The target is a RelE/ParE family toxin from a type II toxin-antitoxin system of Burkholderiales. Its binding site combines a helical surface with a neighboring strand, and the binder is an 80-residue miniprotein.

Target sequence: MHTSGPHITTLKRLPRFERDYKSLSSKLQQAVAAAVADLMKHPIPNSRRLHSLRGHRNPKIFTIDVMSNHAYKISFEIDGETAILRRVATHKHIDDAP

Starting binder: SEEEEEEEDPFFNLYILRLIIRALREGDLHFSKKRIRRIARNVRRHYYGAGGSDRVVTYPELVDLIFKEIEKEEEAEEEQ

Co-folded model of the target and the binder:
């Protein structure tokens, strides 16, 4: 079977992601770390609902879910095998400003 | 110090811990929380010396580092 989806081996983090992360509760911080660790899997688990955001092509912006209730998302760019983490915020905030 | 490293980059510390827990679970290894945290600390030191978050971390490389650390611990216990 051909494995689809990105193969991520390297992570970078924008300053906004670092600030977002520091503001989260300990429980959310643990959930975010687990979600980012799933980016290192190939394929990325379906439960993370990886998809690209409409209207963002230069660069393309992707999101994954942090928790099963879909309340929080991580937005990121992909450059080769590098995921560049942009933000972690509520679903609404990510849709408004990824 | 250990505490300073955890405060310096708390995201990376938790991220590596999650990868270690996954590797141990897949290997059907059941270690105490204290032992897992110690392994995680030693594995993270490998990456901090190389700029931390910019280092390529593949799952096979991580698994190798984990088992190397386990081996070092067991050798130290035998040499007492």
């Amino acid at each position: 079977m051909h494995t689809s989806g990105p193969h991520i081996t390297t992570l970078k983090r924008l300053p906004r992601f670092e600030r977002d992360y520091k503001s989260l509760s300990s429980k959310l911080q643990q959930a975010v770390a687990a979600a980012v660790a799933d980016l290192m899997k190939h394929p990325i688990p379906n439960s993370r609902r990886l998809h690209s955001l409409r209207g963002h092509r230069n660069p393309k912006i992707f999101t994954i879910d942090v928790m099963s209730n879909h309340a929080y998302k991580i937005s990121f760019e992909i450059d080769g095998e590098t995921a560049i983490l942009r933000r972690v915020a509520t679903h609404k905030h990510i849709d408004d400003a990824p | 110090s250990e505490e300073e490293e955890e405060e310096e980059d708390p995201f990376f510390n938790l991220y590596i811990l999650r990868l270690i827990i996954r590797a141990l679970r897949e290997g059907d290894l059941h270690f105490s929380k204290k032992r897992i945290r110690r392994i995680a600390r030693n594995v993270r030191r490998h990456y901090y010396g190389a700029g931390g978050s910019d280092r390529v971390v593949t799952y096979p490389e991580l698994v190798d580092l984990i088992f190397k650390e386990i081996e070092k611990e067991e050798e130290a216990e035998e040499e007492q």

At the outset, the binder's first helix rests F11 and Y15 on a largely hydrophobic patch that includes target L11, F17, Y21, V36 and M40, while binder D9 forms a salt bridge with target R13. Every structure and change in binding described here is a prediction, not a measurement.

## Round 1: Position 14

Problem: What does L14N do in the binder's first helix?

Solution: Predicted affinity rises sharply, and the variant becomes the parent sequence. Leucine lay against target Q29 and Q30, whereas asparagine hydrogen-bonds to target Y21, plausibly a better use of this polar spot. Binder L19 leaves target A37, but binder P10 gains target K22, and binder R55 engages target R13 and E18.

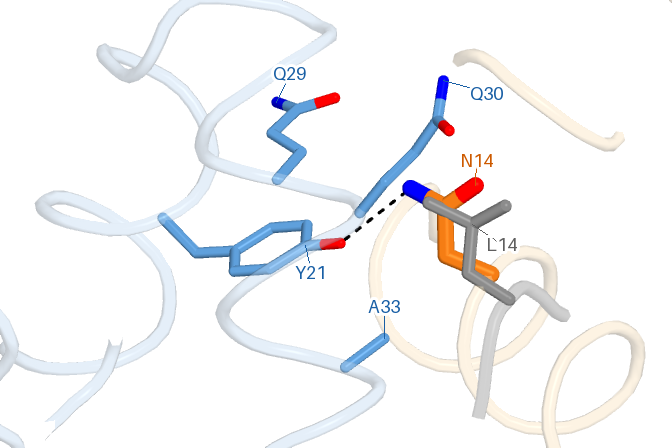
L14N beside target Y21, Q29, Q30 and A33, with the old side chain gray, the new one orange and target residues blue. These views use one predicted model apiece and draw its polar contacts as dashes; the description keeps to bonds found in a majority of the models.

## Round 2: Positions 22 and 59

Problem: What follows from R22N/Y59G, in the first and third helices?

Solution: The pair is predicted to be beneficial and is kept. Arginine bonded to target A37 and D38 but sat near the like charge of target K41, a repulsion that asparagine avoids while making little contact. Glycine gives up tyrosine's packing against target T9 and M40 yet retains the backbone hydrogen bond to T9. Neither substitution can be credited alone.

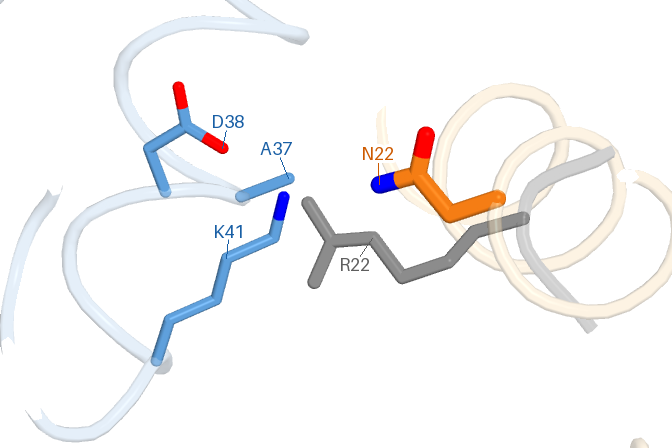
R22N with target A37, D38 and K41.

## Round 3: Position 18

Problem: How does a charge reversal in the first helix, R18E, fare?

Solution: It is expected to enhance affinity and joins the parent sequence. Both side chains lie against target A33 and A34, and binder R55 loses its salt bridge to target E18, so the contacts do not explain the gain.

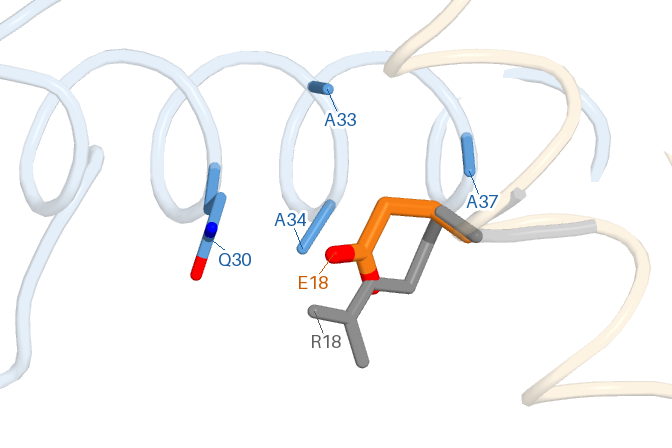
R18E with target Q30, A33, A34 and A37.

## Round 4: Position 57

Problem: What happens with V57H, in the loop before the third helix?

Solution: Predicted affinity falls, so valine stays. Histidine preserves the backbone hydrogen bond to target L11, and even adds packing there and a hydrogen bond to target R13. Perhaps valine's beta-branched shape, which favors an extended backbone, matters more than extra contacts.

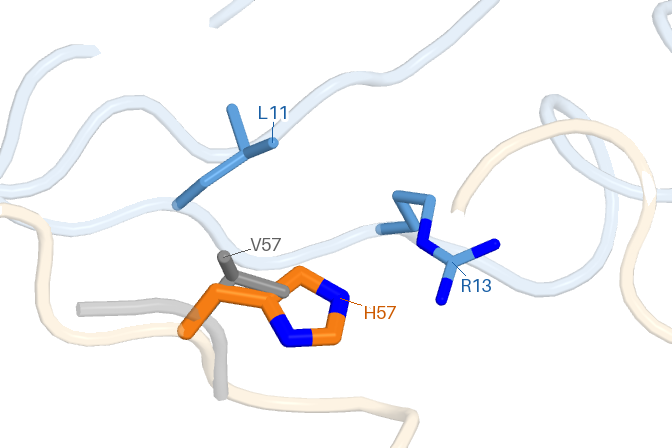
V57H with target L11 and R13.

## Round 5: Position 57

Problem: And what of an aliphatic substitution there, V57L?

Solution: It is predicted to destabilize the complex greatly and is dropped. The backbone bond to target L11 disappears, as does binder F11's contact with that residue. Leucine branches farther from the backbone than valine, suggesting that hydrophobicity alone is insufficient.

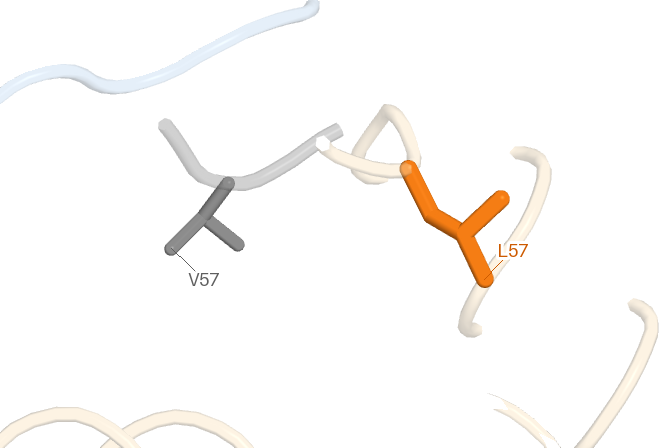
V57L, with the old binder laid onto the new pose and no target residue near enough to draw.

## Round 6: Position 22

Problem: How does the first helix respond when N22D turns an amide into an acid?

Solution: Predicted affinity falls steeply, and asparagine remains. It only grazes target A37, D38 and K41, yet with aspartate the binder cannot be placed reliably. Repulsion from D38 is a possible cause.

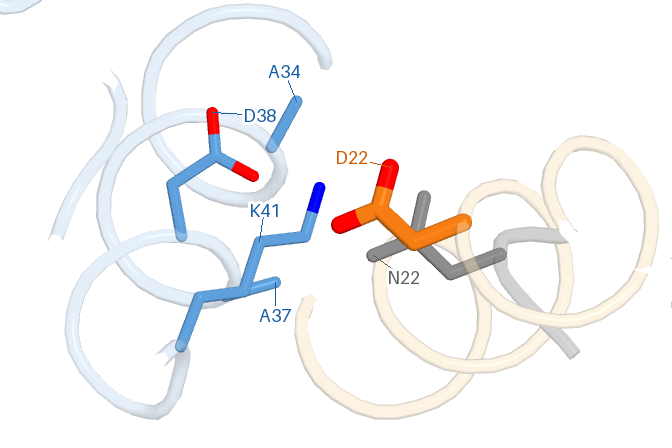
N22D laid onto the earlier pose, with target A34, A37, D38 and K41.

## Round 7: Position 15

Problem: What comes of Y15L, which removes an aromatic ring from the first helix?

Solution: The substitution is predicted to boost binding and is carried forward. Tyrosine touched target L11, V36 and A37; leucine keeps the last two and adds target M40. Binder L19 also reaches M40, although binder F11 loses target L11. The smaller side chain may let the helix settle more snugly.

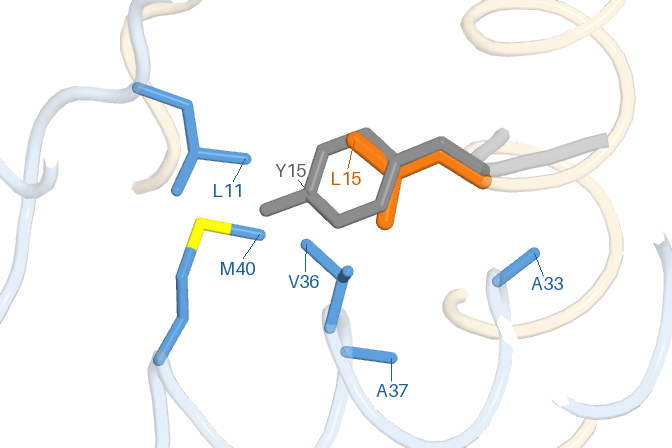
Y15L with target L11, A33, V36, A37 and M40.

## Round 8: Position 57

Problem: What does the loop make of V57I?

Solution: The change is predicted to be neutral, and the parent sequence stands. Isoleucine maintains the backbone bond to target L11. It shares valine's beta branch, which histidine and leucine lack, supporting the idea that this shape matters.

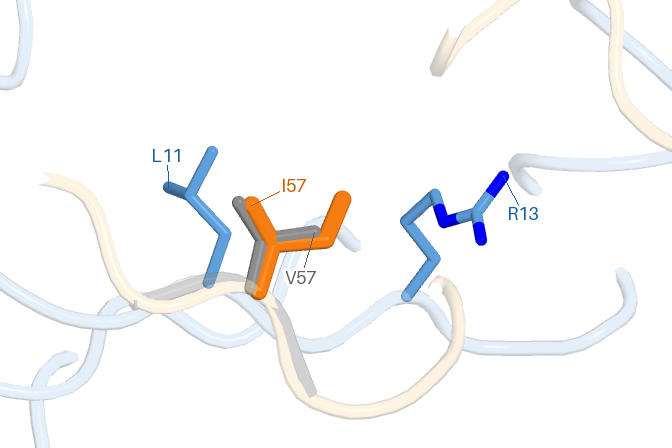
V57I with target L11 and R13.

## Round 9: Position 6

Problem: Does E6F, in the binder's opening loop, alter binding?

Solution: Predicted affinity is about the same, so glutamate stays. Neither residue makes lasting contact with the target, which presumably leaves the ring nothing to contribute.

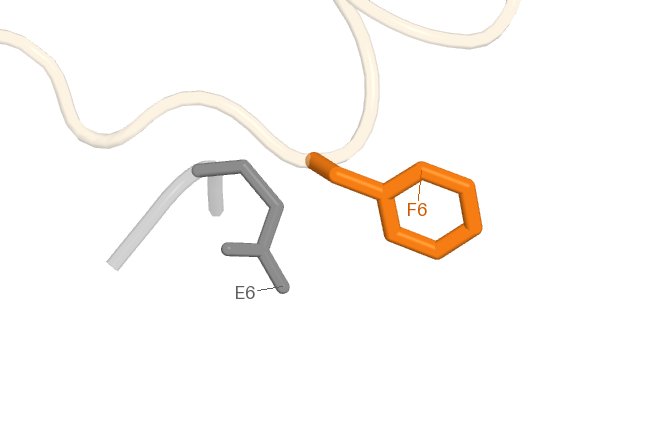
E6F, with no target residue near enough to draw.

## Round 10: Position 15

Problem: What is the effect of L15E in the first helix?

Solution: It is predicted to be strongly deleterious and is discarded. Leucine covers target V36, A37 and M40, while the glutamate variant has no dependable bound arrangement. Burying a charge against these nonpolar residues would probably cost too much lost hydration.

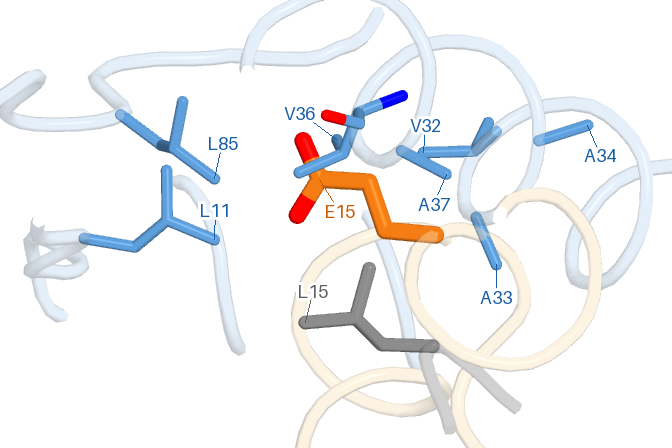
L15E laid onto the earlier pose, with target residues including L11, V36, A37 and L85.

## Round 11: Position 55

Problem: How does R55P play out in the loop before the third helix?

Solution: Proline is expected to reduce affinity severely and is not adopted. In the parent sequence, arginine again pairs with target E18, near the like charge of target R13; proline scarcely reaches either. Binder D54 loses its bond to R13, and binder L15 and L19 leave target M40. Proline's constrained backbone may distort the loop and shift the whole binder.

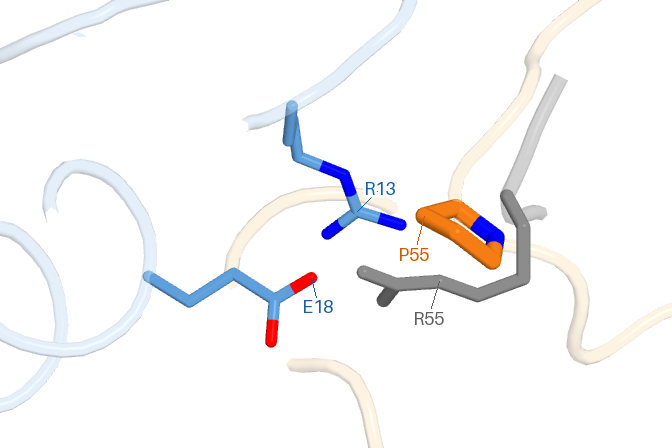
R55P with target R13 and E18.

## Round 12: Position 54

Problem: What about the neighboring loop substitution, D54A?

Solution: Binding is predicted to change little, and aspartate is retained. The hydrogen bond to target R13 comes from the backbone, so alanine makes it too. Binder V57 gains packing against target L11, without evident benefit.

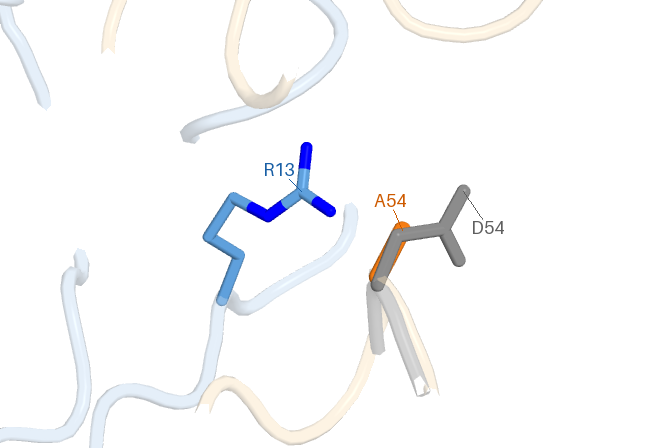
D54A with target R13.

## Round 13: Position 11

Problem: Where does F11D, early in the first helix, lead?

Solution: It is predicted to diminish binding drastically, so phenylalanine stays. The ring nestles among target R13, F17, Y21, V36 and L85, and with aspartate no convincing complex emerges. A short, charged side chain probably cannot fill this mostly hydrophobic pocket.

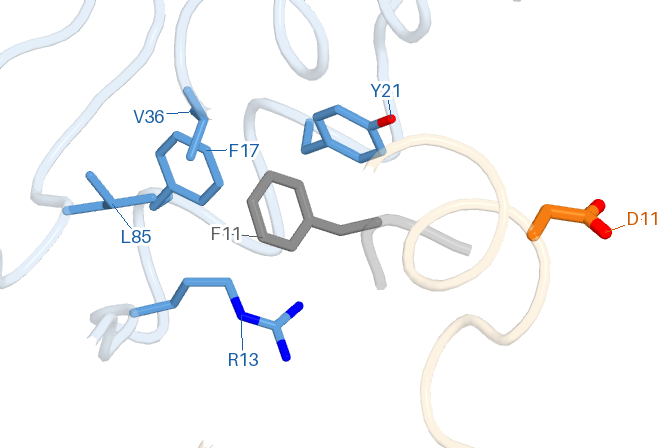
F11D laid onto the earlier pose, with target R13, F17, Y21, V36 and L85.

## Round 14: Position 14

Problem: What happens when N14W brings a large aromatic group to the first helix?

Solution: A large fall in predicted affinity leaves the parent sequence unchanged. Asparagine hydrogen-bonds to target Y21, whereas the tryptophan variant's placement is uncertain. Since leucine also trails asparagine, this spot seems to prefer a compact polar group.

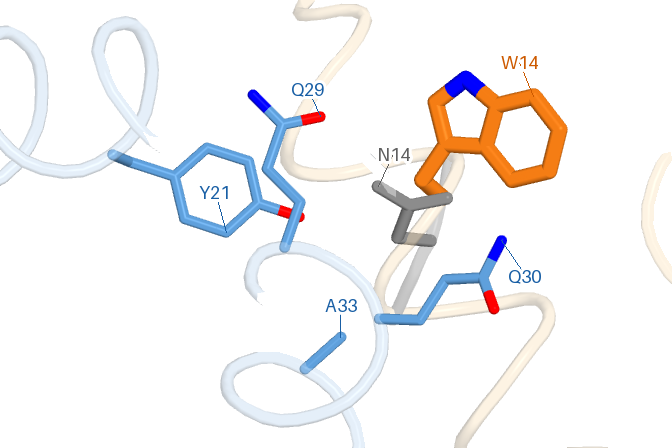
N14W laid onto the earlier pose, with target Y21, Q29, Q30 and A33.

## Round 15: Position 55

Problem: What does removing a loop charge through R55Q do?

Solution: The predicted effect is neutral, and arginine is kept. Glutamine only brushes the target, giving up both the salt bridge to target E18 and the likely repulsion from target R13. Those effects may cancel.

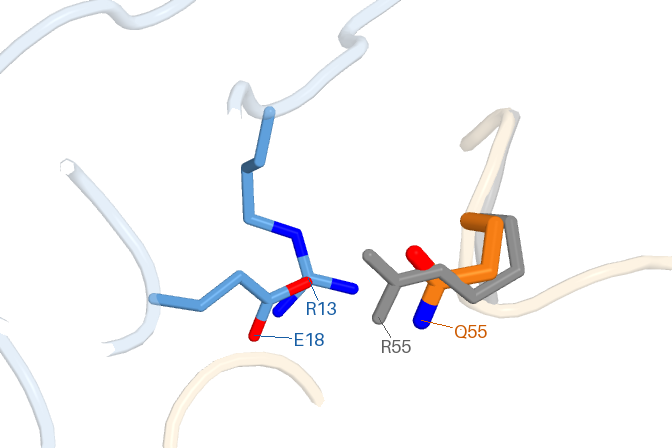
R55Q with target R13 and E18.

## Round 16: Position 55

Problem: How does R55F compare at the same loop position?

Solution: It is predicted to destabilize the complex and is set aside. Phenylalanine leans on target R13 but forfeits the salt bridge to target E18. Glutamine loses that bridge without penalty, so the likelier trouble is a rigid, nonpolar ring in charged surroundings.

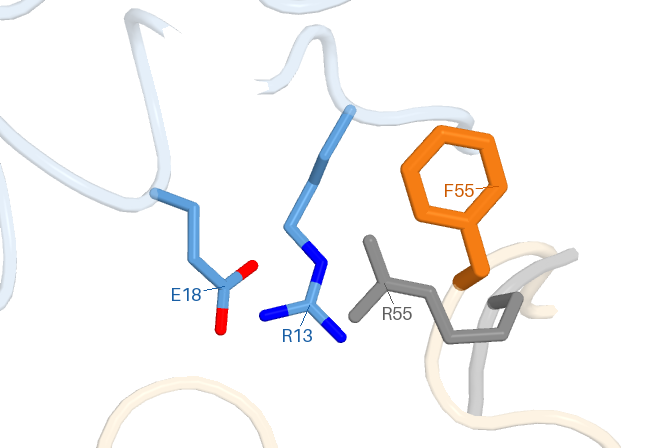
R55F with target R13 and E18.

## What the target wants

The best design carries L14N/Y15L/R18E/R22N/Y59G. Its interface is modelled with confidence, and its predicted affinity is far above that of the starting binder.

Final binder: SEEEEEEEDPFFNNLILELIINALREGDLHFSKKRIRRIARNVRRHYYGAGGSDRVVTGPELVDLIFKEIEKEEEAEEEQ

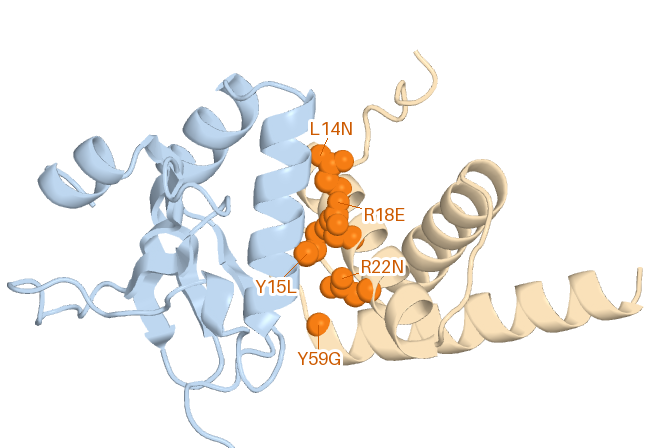
The final complex, with the target pale blue, the binder pale orange and side chains that differ from the start as orange spheres.

In the binder's first helix, the predictions favor phenylalanine at 11 for the hydrophobic pocket, a compact hydrogen-bonding residue at 14 for target Y21, and leucine at 15, which shares target A37 and M40 with binder L19. Glutamate is preferred to arginine at 18, for unclear reasons. Neutral asparagine suits 22, although its gain over arginine is seen only together with glycine at 59.

Along the target's strand, the predictions favor backbone hydrogen bonds from binder positions 54, 57 and 59, supported by a beta-branched residue at 57 and a flexible polar one at 55. They argue against acidic residues at 11, 15 and 22, bulky hydrophobic ones at 14, proline or phenylalanine at 55, and leucine or histidine at 57.